The starting design was a 94-residue helical minibinder aimed at an HTH LysR-type domain-containing protein from Gammaproteobacteria. Modelling could not place it against this target with any certainty. All the structures and effects described here came from computation, and none from experiment.

The target sequence was: MKLQQLRYIWEVNRHNLNVSATAQSLFTSQPGISKQIRLLEDELGVEIFARSGKHLTRVTPAGQSIIDLAGQVLRLTDNIKQVAQGA

The binder began as: SEAEARRPVTPGQVRFLRRLIARIKDPAIRALARVLLELVRKSPRPNHYYRNAVAIVEDVLDADDEEELRDDAGNLQRLKRAVERAIREAAAAQ

Predicted structure:
């Protein structure tokens, strides 16, 4: 499990499940985000987002809990980096 | 908050990001990341772009450590987009 994957699910949720807008915001590609999200879902054994074709339609119940925890992890890692930066 | 985004980057923040950039394996990517740092420091929203720059450099380093994920061309393009946006926003603030 990678911090990059947690950032992607967090940001996709913040962009109302618009993966293309998320990719633009993060200076990366939609296929790259989709690949990392699927890799995370495969590792966890659950879907975080429900799909219709290639489109994300909703956050699953497990997905909402995982995204909420991802936000907390990302905040804590930012705090660790801030300590190192001497803020 | 917008007030936090507008605060200058601290010497500690600059030191931290310079150390990360120095770990980048590809010299062209490393050079472009150094340019991004200097543009971040001059940005009207230095702390906003600093956080984005750290995230980009960390993603580059993670890809460098995992050969399957390594994508020098993609990493270079990502840094170019970030630099271009930082230049446009600095010009708009003038």
């Amino acid at each position: 499990m990678k911090l990059q994957q947690l950032r992607y699910i967090w940001e996709v949720n913040r962009h109302n499940l618009n993966v293309s807008a998320t990719a633009q915001s993060l200076f990366t590609s939609q296929p790259g985000i989709s690949k990392q999200i699927r890799l995370l879902e495969d590792e966890l054994g659950v879907e975080i987002f429900a799909r219709s074709g290639k489109h994300l339609t909703r956050v699953t119940p497990a997905g909402q809990s995982i995204i909420d925890l991802a936000g907390q992890v990302l905040r804590l890692t930012d705090n660790i980096k801030q300590v190192a930066q001497g803020a | 908050s917008e007030a936090e985004a507008r605060r200058p980057v601290t010497p500690g923040q600059v030191r931290f990001l310079r150390r990360l950039i120095a770990r980048i394996k590809d010299p062209a990517i490393r050079a472009l990341a150094r340019v991004l740092l200097e543009l971040v420091r001059k940005s009207p929203r230095p702390n906003h772009y600093y956080r984005n720059a750290v995230a980009i450099v960390e993603d580059v380093l993670d890809a460098d450590d995992e050969e399957e994920l390594r994508d020098d061309a993609g990493n270079l393009q990502r840094l170019k987009r970030a630099v271009e946006r930082a230049i446009r926003e600095a010009a708009a603030a003038q």

The first candidate, N52H, ranked far better than the starting design. With histidine at this position in helix 4, the binder took up a well-defined pose, with H52 lying against F27 in a target loop. A histidine ring offers a phenyl ring a broader face than asparagine does, which may have helped seat the binder. This became the best design so far.

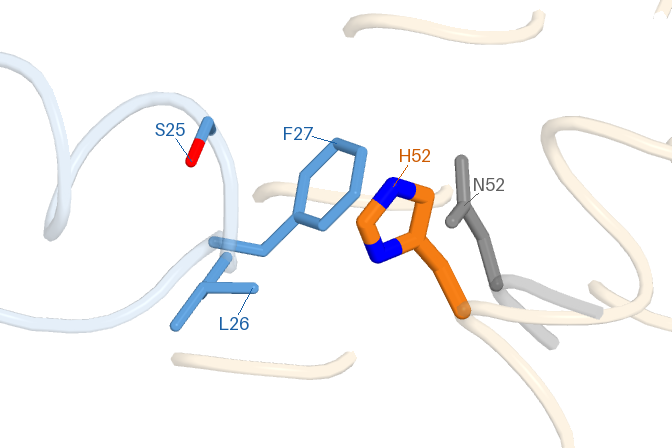
N52H is shown near target S25, L26 and F27, with the old side chain in gray, the new one in orange and target residues in blue. Each close-up shows one of several predicted models, with close polar atoms joined by dashes; the text goes by what most predictions agree on, which may be fewer bonds.

The combination V54A+I56N+R85Y was predicted to be highly deleterious. In helix 4, V54 had only grazed target K81, while I56 had rested against target F27. Binder R85, in helix 5, had also touched F27 and hydrogen-bonded to the backbone of target Q24. The variant had no reliable pose. Disturbing the surroundings of F27 was a plausible cause, though the mutations could not be judged separately.

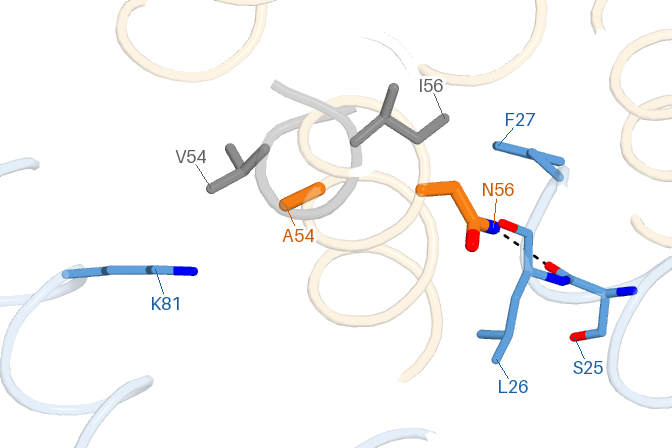
I56N and V54A are shown with target S25, L26, F27 and K81.

With D65N, the modelled interaction got much weaker. D65 sat in a binder loop and made no lasting contact with the target, yet replacing its carboxylate with an amide left the pose uncertain. The contacts did not explain this.

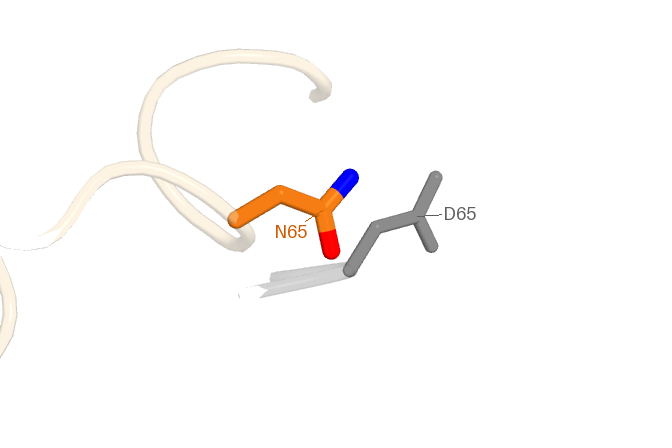
D65N is laid onto the earlier pose, with no target residue close enough to be drawn.

Next came I56Q, which ranked far worse. Isoleucine had given target F27 a branched, nonpolar neighbor, and with glutamine the binder no longer docked convincingly. Together with the earlier asparagine variant, this suggested that a polar amide was a poor partner for the ring in this pose.

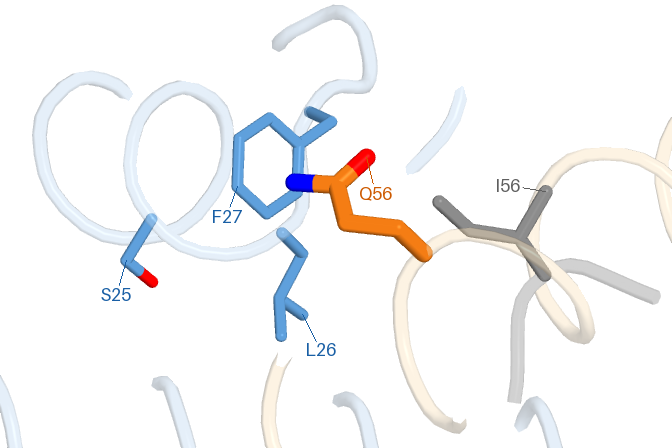
I56Q is laid onto the earlier pose beside target S25, L26 and F27.

Y50L was expected to reduce affinity sharply. The tyrosine, in helix 4, had both leaned on target Q85 and hydrogen-bonded to it, whereas leucine, with no polar group, made no persistent contact. Binder A55 also lost touch with target R7, and binder R81 lost its hydrogen bond to the backbone of target F27. The damage may therefore have reflected a wider loosening of the interface.

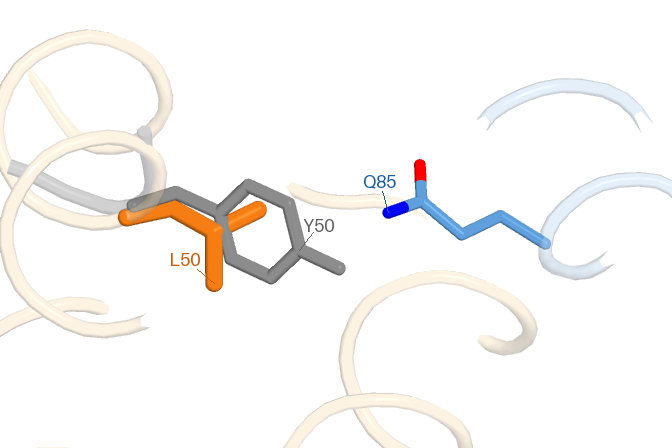
Y50L is shown with target Q85.

R81K, in helix 5 of the binder, ranked worse. Lysine kept the positive charge and still lay against target F27, but the hydrogen bond to that residue's backbone disappeared. Arginine's longer reach and flat guanidinium group probably suited the backbone carbonyl better.

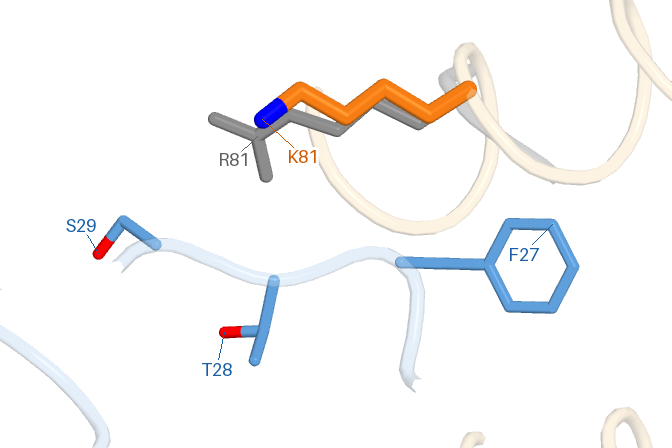
R81K is shown beside target F27, T28 and S29.

The mutation Y50E was predicted to be very damaging. A flexible, charged side chain replaced the ring that had met target Q85, and the binder's placement became unreliable. Glutamate can accept hydrogen bonds, but that evidently did not make it a substitute in this design.

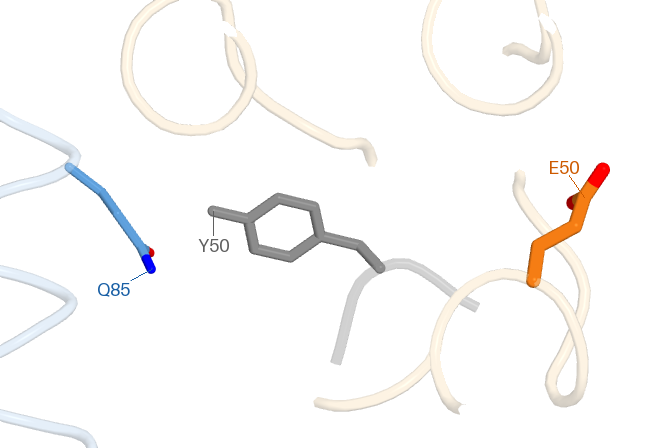
Y50E is laid onto the earlier pose near target Q85.

For F16L+E58Q+R81S, the modelled interaction was far weaker, and no clear pose remained. F16, in helix 2, had nestled against target K81, A84 and Q85. E58, in helix 4, had formed salt bridges with target R7 and K81, and binder R81 had held the backbone of target F27. The candidate gave up an aromatic ring, a negative charge and a long hydrogen-bond donor at once, so no single loss could be blamed.

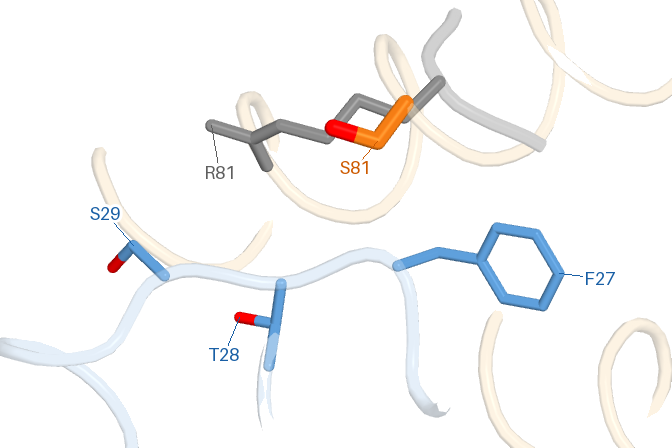
R81S is laid onto the earlier pose beside target F27, T28 and S29.

D59E ranked far below the best design so far. The aspartate, in helix 4, had touched target Q4 and made a salt bridge with target R7. Glutamate carries the same charge, yet the binder lost its defined position. The extra methylene may have pushed the carboxylate beyond the spot where it fitted.

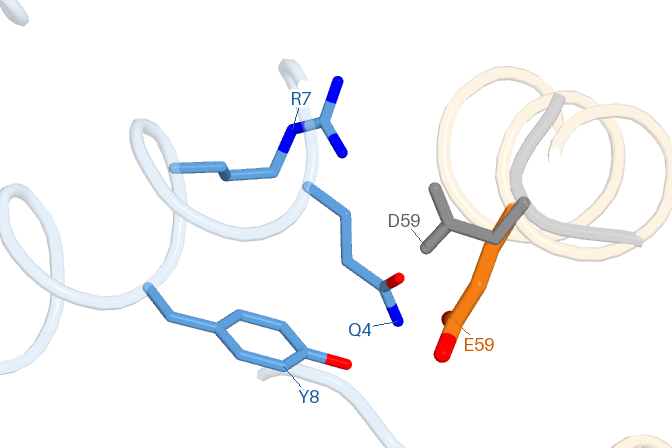
D59E is laid onto the earlier pose with target Q4, R7 and Y8.

A large drop in affinity was expected from R78K. This arginine in helix 5 had stretched along target F27 and T28 and hydrogen-bonded to the backbone of target L26. With lysine, the pose could no longer be trusted. Positive charge alone seemed insufficient, perhaps because the site needed the shape and hydrogen-bonding pattern of guanidinium.

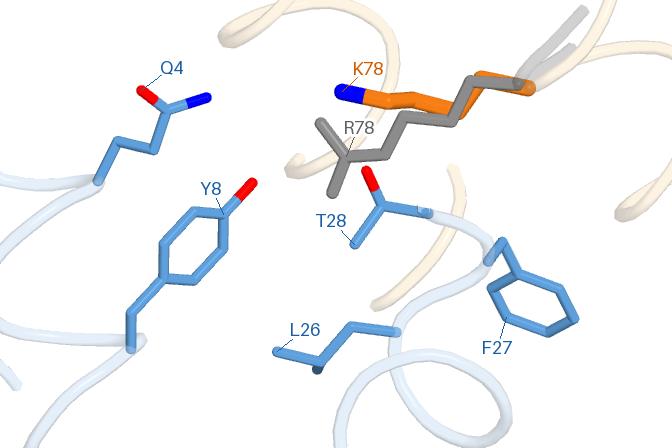
R78K is shown with target Q4, Y8, L26, F27 and T28.

G12A+Y49T+R78W was predicted to be strongly deleterious. G12, in helix 2, had just brushed target Q85, and Y49, in helix 4, had lain against target F27. Threonine removed that aromatic partner, while tryptophan put a rigid, bulky ring where binder R78 had followed the target loop. Any of these changes might have accounted for the failure to find a settled pose.

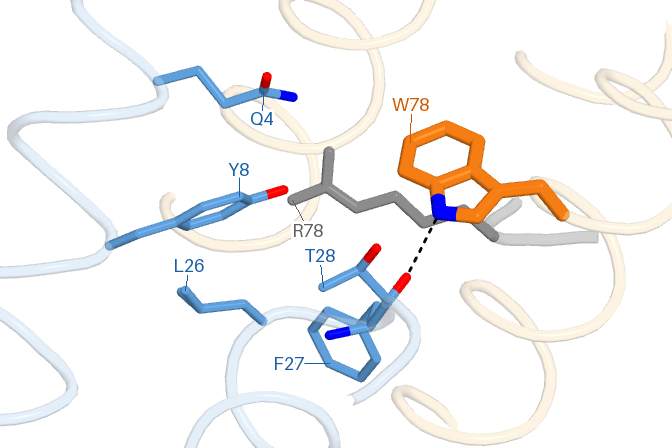
R78W is shown with target Q4, Y8, L26, F27 and T28.

The candidate Y50R+R78H+R85V ranked far worse. It replaced the tyrosine that met target Q85, along with the arginines that touched target F27 and bonded to the backbone at L26 and Q24. Histidine and valine lack arginine's reach, which may have contributed to the uncertain docking, but the effects were not separable.

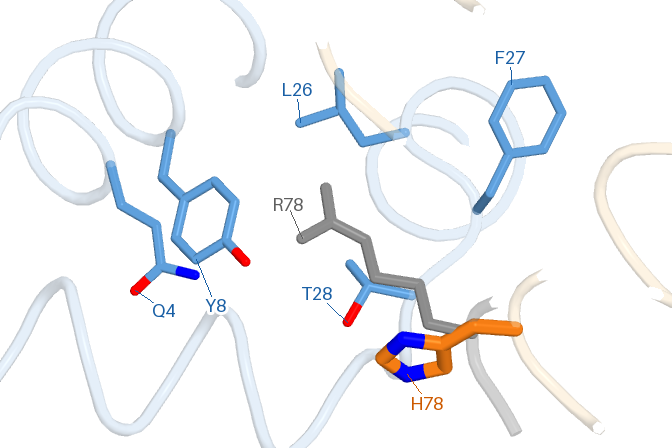
R78H is shown with target Q4, Y8, L26, F27 and T28.

With N47Q+D71E+D72N, the modelled interaction got much stronger. Position 47 in helix 4 and position 71 in helix 5 made no stable target contact before or after. N72, also in helix 5, hydrogen-bonded to target Q4, which the aspartate had not done. An amide can both donate and accept hydrogen bonds, making it a natural partner for glutamine.

The pose also shifted. Binder H52 now reached target L26, while target K2 gained a backbone hydrogen bond with binder D62 and a salt bridge with binder D64. In exchange, binder R51 lost its salt bridge with target D78, binder I56 left target F27, and binder R78 lost its bond to the backbone of target L26. Closer engagement of the target's N-terminal end may explain the gain, although no mutation was tested alone. All three were carried forward with H52 as the best design so far.

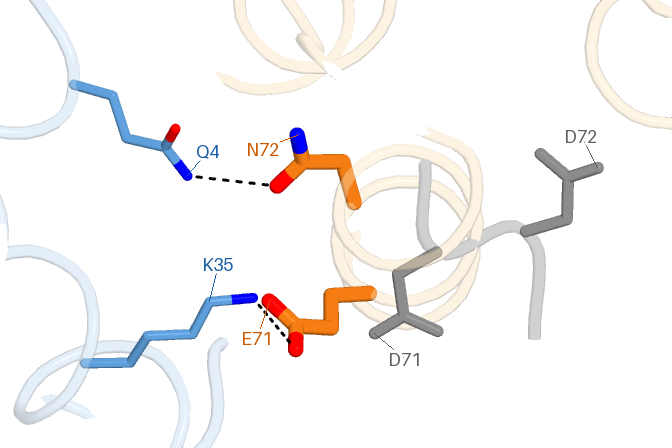
D71E and D72N are shown near target Q4 and K35, with the old binder laid onto the new pose.

On this background, Y50S was predicted to be neutral. Serine gave up both the hydrogen bond and the side-chain contact with target Q85, so these were apparently dispensable here. Leucine and glutamate had been tried before the pose shifted, and the contrast could reflect either the different background or serine's small size. Y50 was kept.

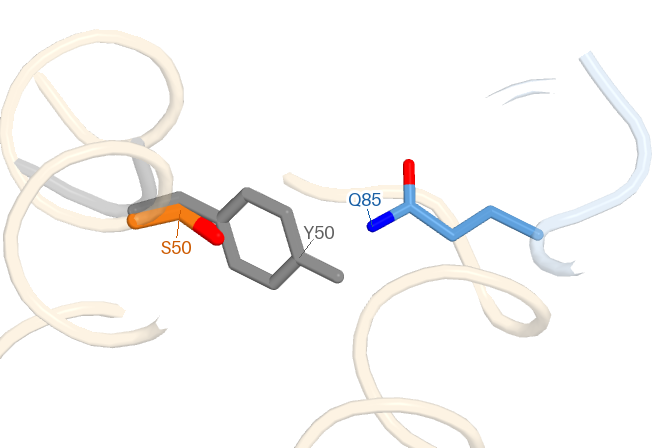
Y50S is shown with target Q85.

Q13H, in helix 2, ranked about the same as the best design so far. Histidine rested against target Q85 as glutamine had, suggesting that either medium-sized polar side chain could serve. The mutation was not adopted.

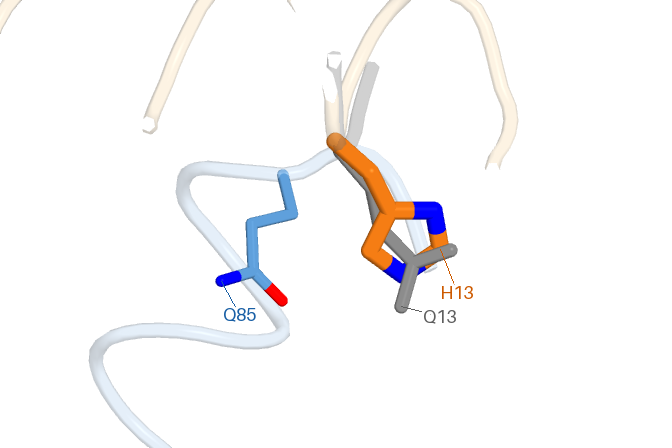
Q13H is shown with target Q85.

Y49A was predicted to be tolerated, with no clear gain. Alanine lost the tyrosine's contact with target F27, and binder E58 no longer lay against target K81. However, binder H48 now met F27, and this neighboring ring may have compensated. The tyrosine stayed.

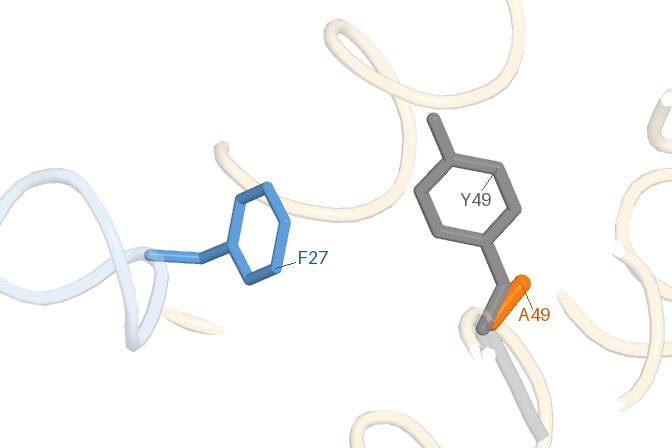
Y49A is shown with target F27.

A28K+E71D+N75S left the modelled interaction essentially unchanged. Position 28 in helix 3 and position 71 had no consistent target contact in either form. In helix 5, S75 kept the asparagine's contact with target T28 and added hydrogen bonds to T28 and the backbone of target F27. Binder R51 regained its salt bridge with target D78, while binder H52 lost touch with target L26. The added polar contacts brought no net advantage, and the candidate was set aside.

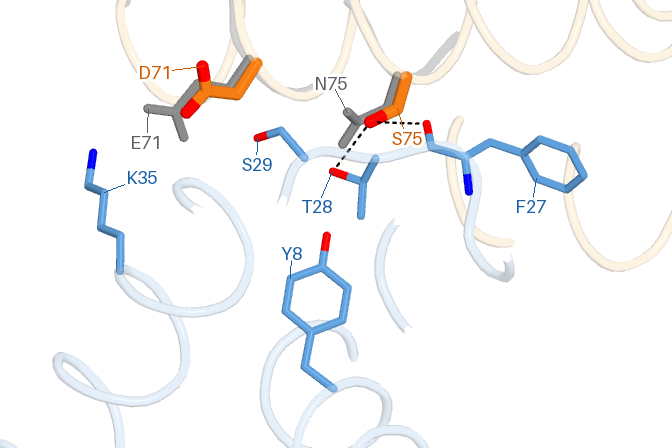
N75S and E71D are shown with target Y8, F27, T28, S29 and K35.

The best design overall was therefore N47Q+N52H+D71E+D72N, which ranked far better than the start and had a confidently predicted interface.

Its sequence was: SEAEARRPVTPGQVRFLRRLIARIKDPAIRALARVLLELVRKSPRPQHYYRHAVAIVEDVLDADDEEELRENAGNLQRLKRAVERAIREAAAAQ

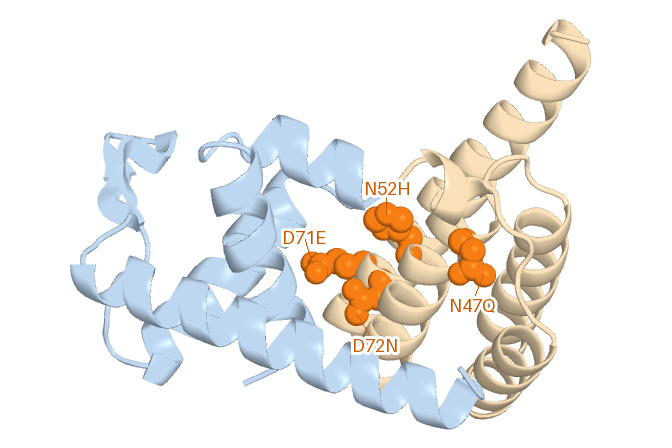
The final complex is shown with the target in pale blue, the binder in pale orange and the side chains that differ from the start as orange spheres.

Taken together, the predictions favored surrounding target F27 with rings and nonpolar surface, supplied by binder H52, Y49, L79, A82 and the long side chain of R78. Histidine at 52 was the one improvement traced to a single mutation. They also favored acidic residues facing the target's positive charges: D59 at R7, E58 at K81, D64 and E68 at K2, and E67 at K35. The amide of binder N72 met target Q4, and binder F16 covered target K81, A84 and Q85, though several of these pairings were never tested alone.

The changes to avoid, all judged in the earlier pose, were lysine for arginine at binder positions 78 and 81, a longer acid at 59, an amide at 56 or 65, and leucine or glutamate at 50. In the final pose, positions 13, 49 and 50 each tolerated a substitution. Keeping a charge was no guarantee of keeping predicted affinity, and the models favored side chains whose length and shape also fitted the site.